The target was the insertion element IS150 protein InsJ-like helix-turn-helix domain-containing protein from Bacillota.

Target sequence: MDIGRTTTFDERVSVVEDCIANDHNYAVMAKKHKVSYQQVYTWVKKYEKNGVEALKDHRGRTKPVEEMSELEKLRYENRMLKAEKLQQQMEIDFLKKSKR

Starting minibinder: SEEEEDEELILELEIQVYENLPGENPNVFDQMNDVMEDINDNPDITTAEVSRDFDELLKLAKKKGVSKATRRKIRRLRRLLLRRVARRQ

The predicted pose of the binder on its target:
Amino acid sequence: MDIGRTTTFDERVSVVEDCIANDHNYAVMAKKHKVSYQQVYTWVKKYEKNGVEALKDHRGRTKPVEEMSELEKLRYENRMLKAEKLQQQMEIDFLKKSKR
Amino acid sequence: SEEEEDEELILELEIQVYENLPGENPNVFDQMNDVMEDINDNPDITTAEVSRDFDELLKLAKKKGVSKATRRKIRRLRRLLLRRVARRQ
């Protein structure tokens, strides 16, 4: 069982809603949803602080940007740029396919 | 299986550390959570990166007076998580 797995936005929302309905029992939720204790903990805290929009970034960070080290900022920016590049490439590929 | 036993121990140690560490030192806890997040959310993480991150965490924990019991649990987590990452290589 691979606990530290990649998750989707919909999965993170579902886990958070379930966890809150079950008295913030992170351990039970981690077992039930087959994710790590840390993932459940972080997603619930982000949701409670910043709402459902905070769950769109699956990295689960709760630290304000100004508290991040220079290395953390660069790693974050690199991940965002890679995601943006991938999204742009998918849009290009979609437009090519929608031409007859 | 050994992988399933490791994951059960990881969960048990995570619970114990996450319940105790915030009260011992919240800044060390924040760093602990950052280390765990990178391991769990970064499929490309290497054993060298995990080892480095835990070494930095444990140095901070000792400097800040985190209890020996909690630091021992963090070292046990490091060993198990290194095994998890190594299986992915």
């Amino acid at each position: 069982m691979d606990i530290g797995r990649t998750t989707t936005f919909d999965e993170r929302v579902s886990v958070v809603e379930d966890c809150i309905a079950n008295d913030h029992n992170y351990a039970v939720m981690a077992k039930k949803h087959k994710v790590s204790y840390q993932q459940v903990y972080t997603w619930v805290k982000k949701y409670e602080k910043n709402g459902v929009e905070a769950l769109k970034d699956h990295r689960g960070r709760t630290k304000p940007v100004e508290e991040m080290s220079e290395l953390e900022k660069l790693r974050y920016e690199n991940r965002m740029l890679k995601a943006e590049k991938l999204q742009q490439q998918m849009e290009i590929d979609f437009l090519k396919k929608s031409k007859r | 299986s050994e992988e399933e036993e490791d994951e059960e121990l990881i969960l048990e140690l995570e619970i114990q550390v996450y319940e105790n560490l915030p009260g011992e030192n919240p800044n060390v806890f924040d760093q602990m959570n950052d280390v765990m997040e990178d391991i769990n959310d970064n499929p490309d993480i290497t054993t060298a990166e995990v080892s480095r991150d835990f070494d930095e965490l444990l140095k901070l924990a000792k400097k800040k007076g985190v209890s020996k019991a909690t630091r021992r649990k963090i070292r046990r987590l490091r060993r198990l998580l290194l095994r998890r990452v190594a299986r992915r290589q």

Every structure and every effect on binding described here was predicted by computation, and none was measured.

## Mutant 1: D41E

With D41E, computed binding went up. Asp41, on the binder's second helix, had hydrogen-bonded to the target's Gln39, and glutamate kept that bond. Its extra methylene may have allowed an easier reach, though the contacts themselves did not explain the gain. This mutant became the incumbent, the design to beat.

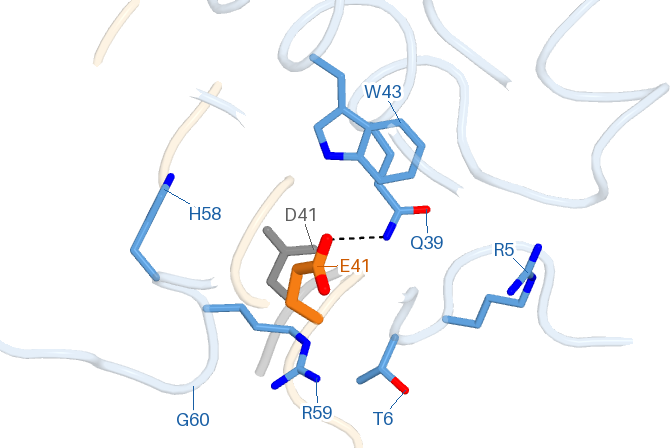
D41E near target Gln39, Trp43 and Arg59, with the old side chain in gray, the new one in orange and target residues in blue. These views use one predicted model apiece and draw its polar contacts as dashes; a bond that most other predictions lack is treated as absent in the text.

## Mutant 2: Y18N

Y18N outperformed the incumbent in silico and was carried forward. On the first helix, Tyr18 had rested against target Tyr37, Gln38 and Tyr41, whereas asparagine met only Tyr37. The binder repositioned, and its Glu7 traded packing against target Ile3 for a hydrogen bond to that residue's backbone, also coming up against the like-charged Asp2. Binder Leu11 lost target Tyr37, and binder Asn33 lost its hydrogen bond to Thr42. The benefit may have come from the new seating as a whole.

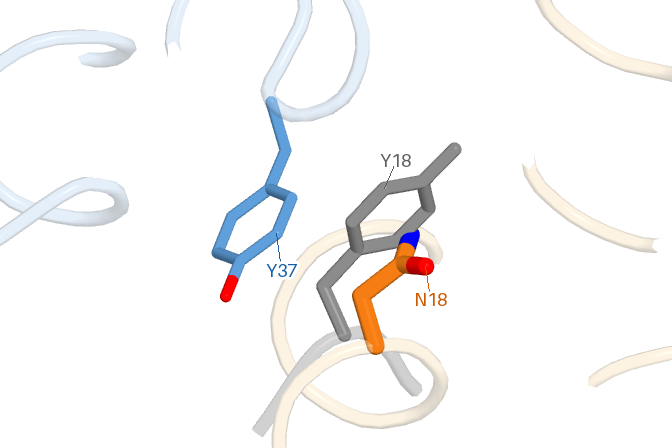
Y18N beside target Tyr37, with the old binder laid onto the new pose.

## Mutant 3: M36L

Computed binding fell sharply with M36L. Leucine touched target Gln38 from the second helix, as methionine had, but the binder moved and its first helix paid the price. Leu11 left target Ala30, Glu12 lost its salt bridge to Lys31, and Glu14 its hydrogen bond to Ser36. Perhaps branched leucine could not fit where flexible methionine had without displacing the binder.

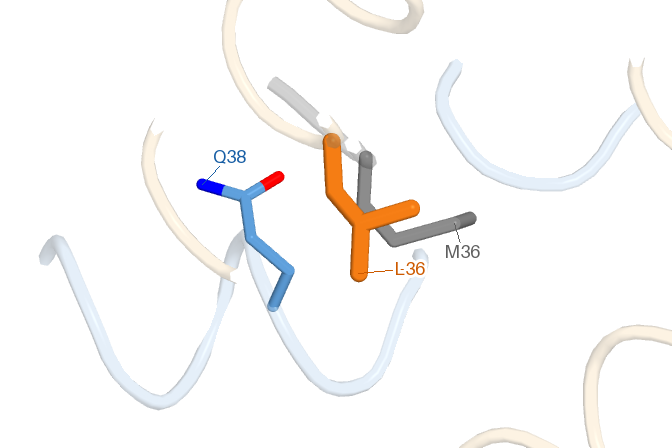
M36L next to target Gln38.

## Mutant 4: E7D

The E7D mutant underperformed in silico. Aspartate, on the first helix, lay against target Ile3 but no longer hydrogen-bonded to its backbone, and it remained close to the negative Asp2. Binder Arg84 and Arg88 both lost their salt bridges to Asp2, while binder Glu37 gained one to Lys46. The shorter acid seemed to keep the repulsion and give up the bonds that had offset it.

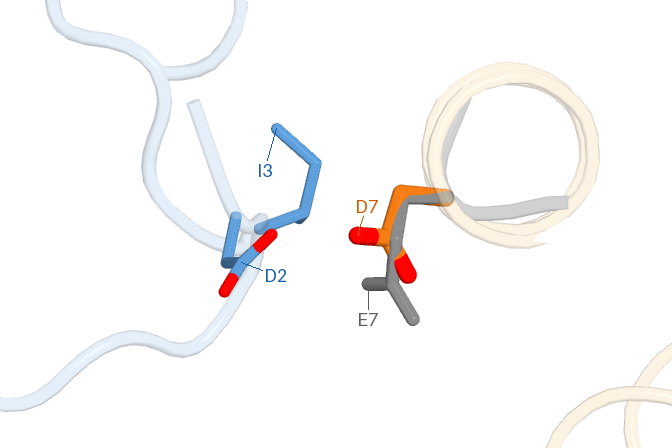
E7D with target Asp2 and Ile3, the old binder laid onto the new pose.

## Mutant 5: E14V

E14V sent computed binding far down, and no reliable complex emerged. From the first helix, Glu14 had nestled against target Ser36 and Tyr37, hydrogen-bonding to Ser36 and to the backbone of Tyr37 and Gln38. That is where a target helix begins, and the exposed backbone amides at such sites suit a carboxylate. Valine's side chain cannot accept hydrogen bonds, so the mutation probably removed an anchor.

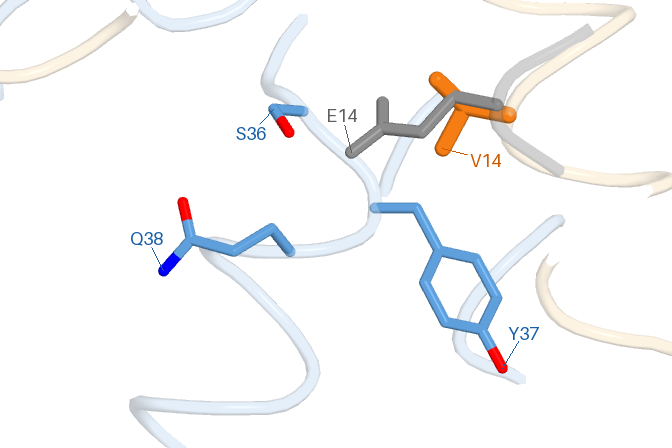
E14V near target Ser36, Tyr37 and Gln38, with the mutant laid onto the earlier design's pose.

## Mutant 6: L11V

L11V underperformed badly in silico, leaving the binder's placement uncertain. Leu11, on the first helix, had sat among target Ile3, Ala30, Lys31 and Ser36. Valine is also hydrophobic, but it is shorter and less comfortable in a helix. Greasiness alone was evidently not enough, and the site likely depended on leucine's shape.

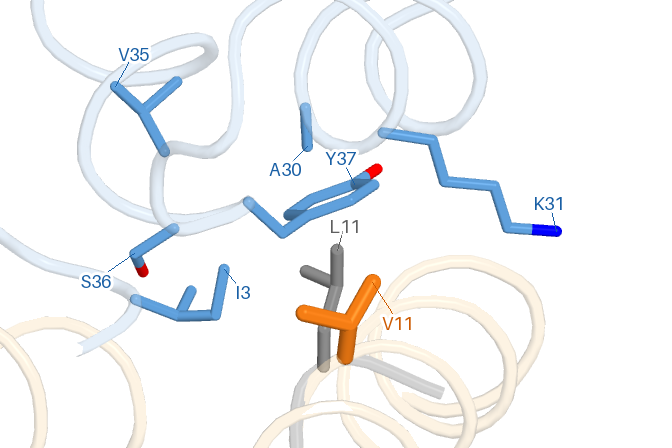
L11V among target Ile3, Ala30, Lys31 and Ser36, with the mutant laid onto the earlier design's pose.

## Mutant 7: R84K

A large drop in computed binding followed R84K. Arg84, on the fourth helix, had lain against target Asp2, formed a salt bridge with it and hydrogen-bonded to the backbone of Ile3. Lysine only grazed those residues, and binder Arg88 lost its bridge to Asp2 as well. Since the charge was unchanged, what mattered was probably arginine's broad guanidinium group, which can engage several partners at once.

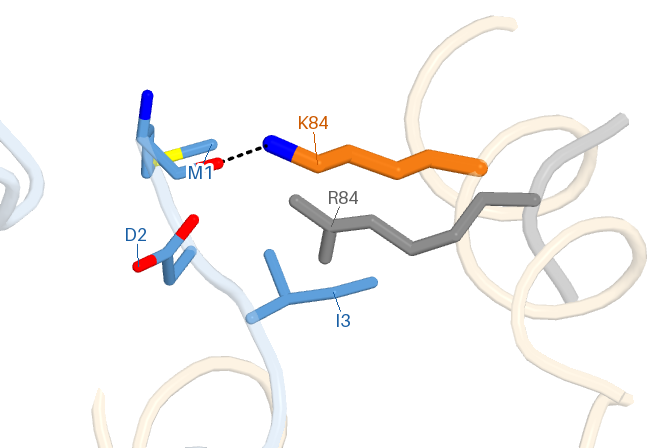
R84K beside target Met1, Asp2 and Ile3.

## Mutant 8: L11F

With L11F, computed binding went down steeply, and the model could not settle on a bound arrangement. An aromatic ring had replaced the leucine that fitted among target Ile3, Ala30, Lys31 and Ser36. Taken with valine, this suggested a site that tolerated neither less bulk nor more.

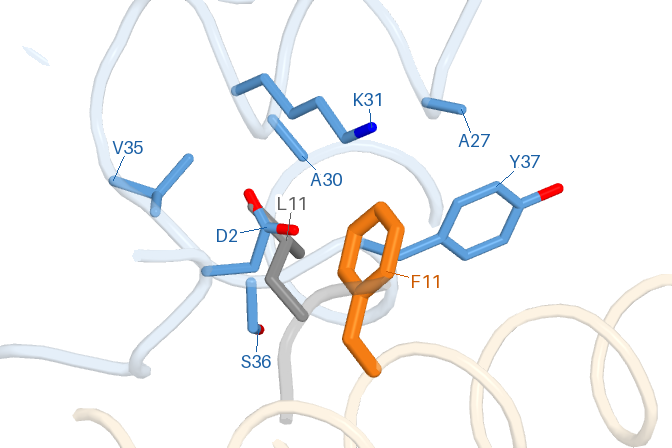
L11F near target Ala30, Lys31, Val35 and Ser36.

## Mutant 9: N40Q

N40Q underperformed by a wide margin in silico and gave no trustworthy docking. On the second helix, Asn40 had tucked against target Gly4 and hydrogen-bonded to Ser36 and Gln38. Glutamine offers the same amide one methylene farther out, which probably put it out of register with those partners.

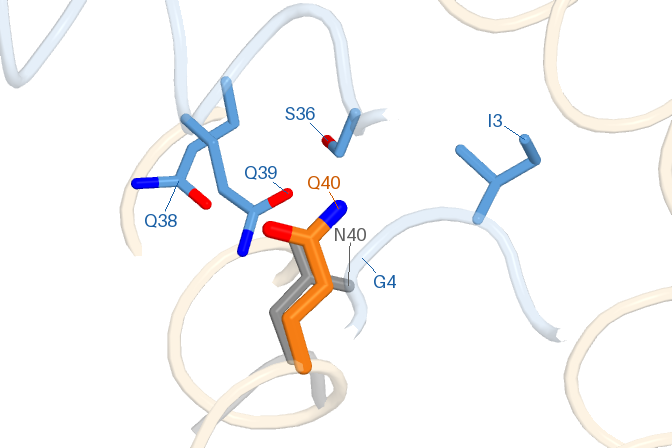
N40Q near target Gly4, Ser36 and Gln38, with the mutant laid onto the earlier design's pose.

## Mutant 10: E41S

Computed binding dropped heavily for E41S, which had no dependable bound structure. In the incumbent, binder Glu41 now leaned on target Arg59. Serine is short and uncharged, so it may have forfeited both that contact and a broader attraction to the basic side chain. Still, the loss was larger than this modest contact would suggest.

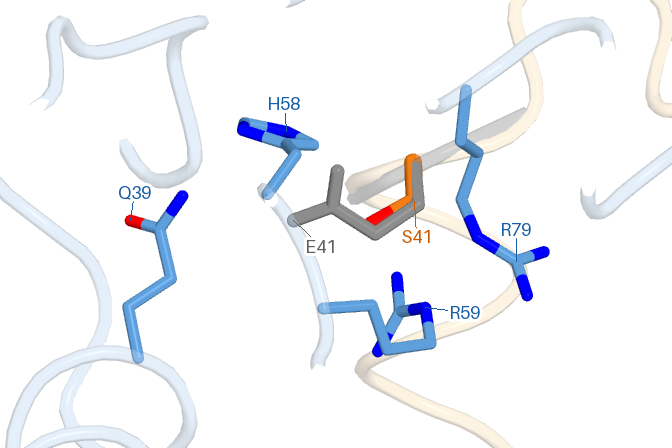
E41S near target Gln39, His58 and Arg59, with the mutant laid onto the earlier design's pose.

## Mutant 11: P22K

P22K outperformed the incumbent in silico and took its place, giving D41E+Y18N+P22K. Pro22, at the end of the first helix, had made no lasting contact, and lysine merely brushed target Tyr26 and Tyr37. The binder shifted, however, so that its Ile15 reached target Ala30 while its Glu19 settled against Ala27 and hydrogen-bonded to Tyr37. Removing proline's backbone constraint may have let this stretch of helix sit more snugly.

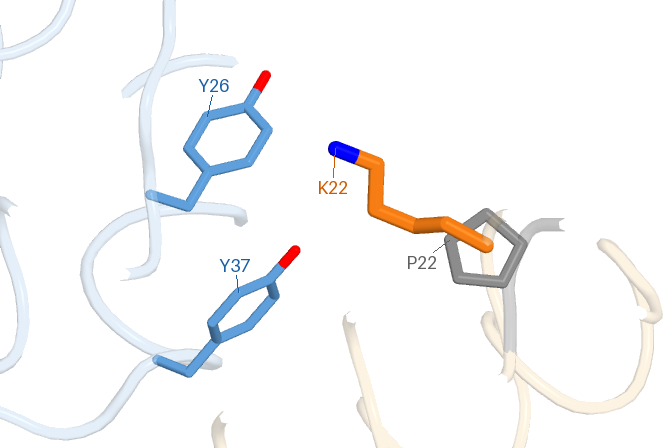
P22K near target Tyr26 and Tyr37, with the old binder laid onto the new pose.

## Mutant 12: N18F

N18F left computed binding about level, and Asn18 stayed. Phenylalanine added target Gln38 to the existing Tyr37 contact. As the binder adjusted, its Glu19 gained packing against Tyr37 but left Ala27, its Ile15 left Ala30, and its Asn33 swapped Gln38 for a hydrogen bond to Thr42. Gains and losses apparently balanced. A ring was therefore tolerated here, so bulk alone was an unlikely explanation for tyrosine's earlier disadvantage.

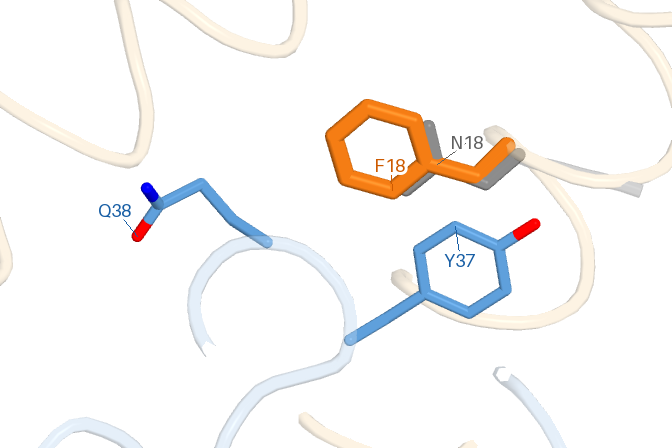
N18F beside target Tyr37 and Gln38.

## Mutant 13: E3A

In silico, E3A roughly tied with the incumbent and was not kept. Near the start of the binder's first helix, neither glutamate nor alanine held on to the target. The binder moved, but this charge seemed dispensable.

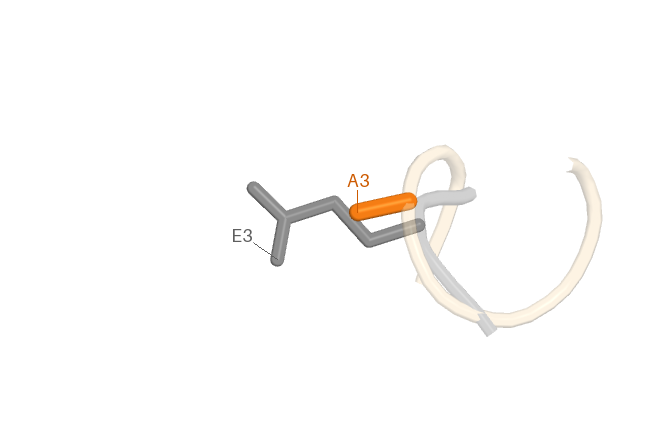
E3A, with no target residue close enough to be drawn.

## Mutant 14: E2Q

Computed binding hardly changed with E2Q, so the incumbent stood. The neighboring acid was likewise clear of the interface, as was its neutral replacement, and the accompanying change in placement brought no evident benefit.

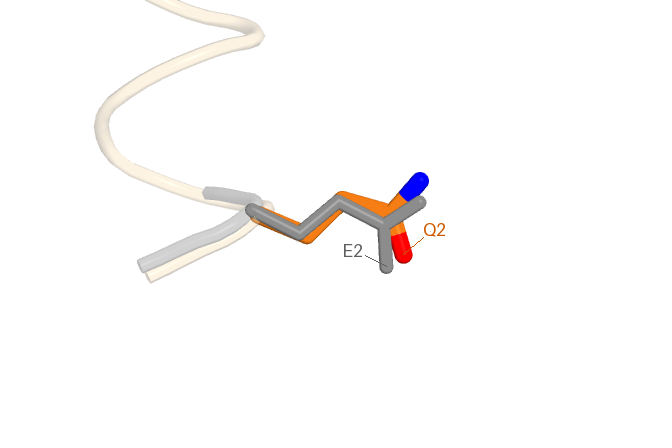
E2Q, with no target residue near enough to show.

## Mutant 15: L11F

L11F, now made on the incumbent carrying Lys22, underperformed severely in silico. Leucine had touched target Ile3 and Ala30, and phenylalanine added Met1 and Lys31. But the binder was displaced: its Glu7 lost the packing against Asp2 and the hydrogen bond to the Ile3 backbone, and its Glu12 lost the salt bridge to Lys31. New contacts from binder Asp30 and Asn33 to target Tyr41 did not compensate. The ring seemed to win its extra contacts by prying its neighbors loose.

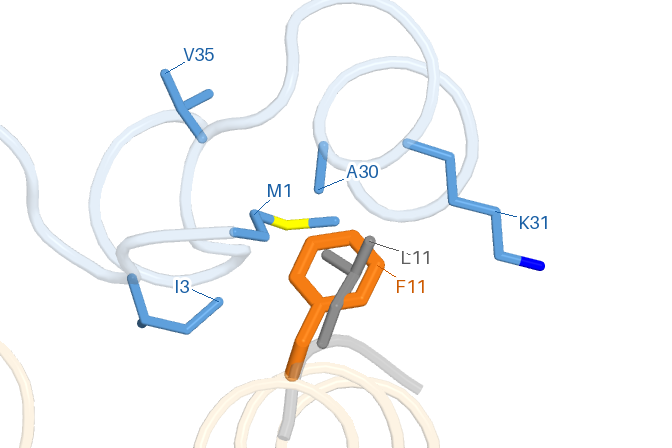
L11F among target Met1, Ile3, Ala30 and Lys31.

## Mutant 16: N33W

N33W brought computed binding far down, with no convincing placement on the target. Asn33, on the second helix, had rested against target Gln38. Tryptophan was plausibly too large for that spot, although without a reliable structure a clash remained a guess.

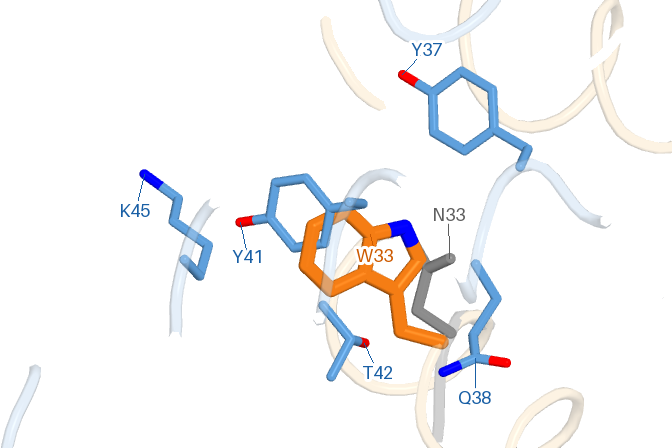
N33W near target Gln38, Tyr41 and Thr42, with the mutant laid onto the earlier design's pose.

## Mutant 17: I39V

The I39V mutant performed about the same in silico and was set aside. Although next to binder Asn40 in the second helix, neither isoleucine nor valine engaged the target consistently. Trimming a methyl group altered the docking without apparent cost.

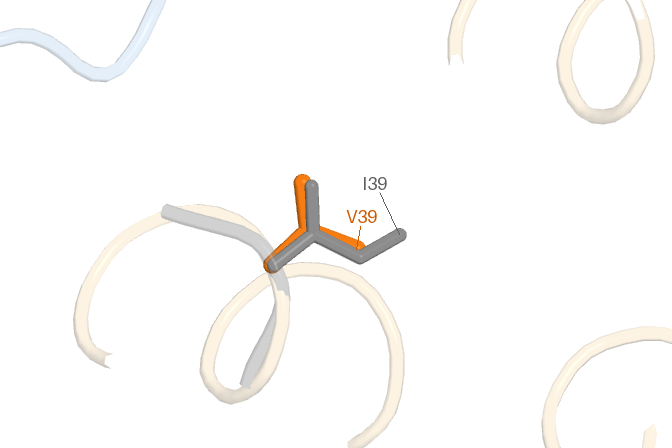
I39V, with no target residue close enough to appear.

## Mutant 18: D34G

With D34G, computed binding held steady, and the mutation was not adopted. Neither residue had a persistent target partner. Glycine tends to loosen helices, and the binder did shift, yet the second helix seemed to tolerate it here.

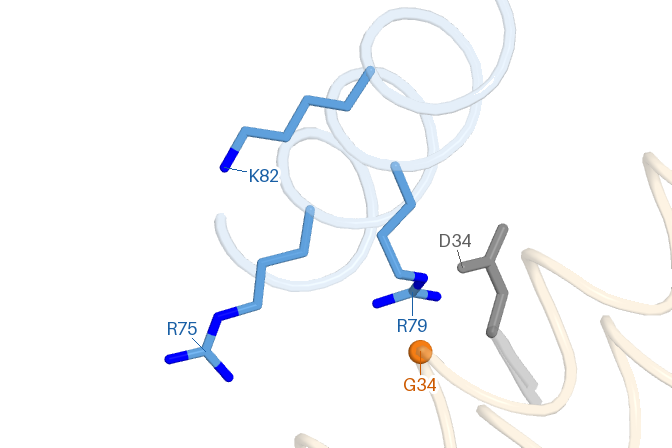
D34G with target Arg75, Arg79 and Lys82.

## Mutant 19: D38H

D38H made no real difference to computed binding, and the incumbent remained. Neither aspartate nor histidine made a stable target contact from this second-helix position. The binder moved and its Ile15 lost target Ala30, which suggested that this particular contact was not essential.

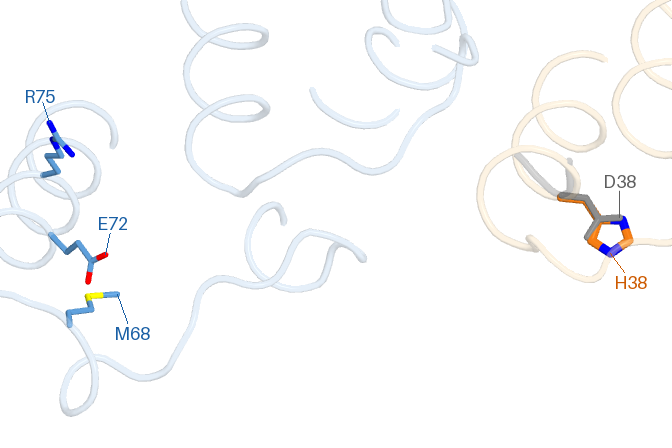
D38H with target Met68, Glu72 and Arg75.

## The resulting design

The best design overall was D41E+Y18N+P22K. It far outperformed the starting binder in silico, and its interface was predicted with confidence.

Final sequence: SEEEEDEELILELEIQVNENLKGENPNVFDQMNDVMEDINENPDITTAEVSRDFDELLKLAKKKGVSKATRRKIRRLRRLLLRRVARRQ

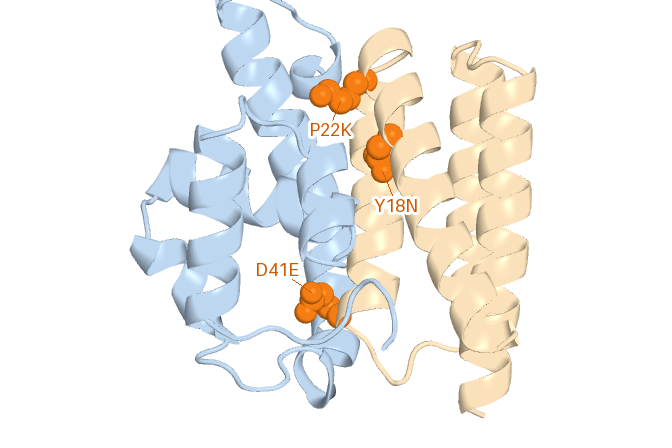
The whole final complex, with the target in pale blue, the binder in pale orange and the side chains that differ from the start as orange spheres.

## What the predictions favored

The predictions favored precise polar partners for the target's Ser36, Tyr37 and Gln38: glutamate at binder position 14 and asparagine at 40. Beside them, leucine at 11 suited target Ile3 and Ala30, and flexible methionine at 36 suited Gln38. At the target's N-terminus, they favored arginine at binder position 84 and glutamate at 7, both reaching the Ile3 backbone, with binder Arg84 and Arg88 pairing with Asp2.

Binder Glu12, Ile15, Glu19 and Phe29 extended the modelled interface over target Ala27, Ala30, Lys31, Tyr37 and Tyr41, though none was mutated directly. Glutamate was preferred at binder position 41 and lysine over proline at 22, although neither was a steady contact in the final model. Position 18 accepted asparagine or phenylalanine, while the changes at 2, 3, 34, 38 and 39 mattered little.

The predictions argued against resizing Leu11, removing the acid at 14 or 41, and putting a bulky ring at 33. They also warned against swaps that looked conservative, namely E7D, M36L, N40Q and R84K. At those contacts, this target appeared to need the particular length and shape of a side chain as much as its chemical class.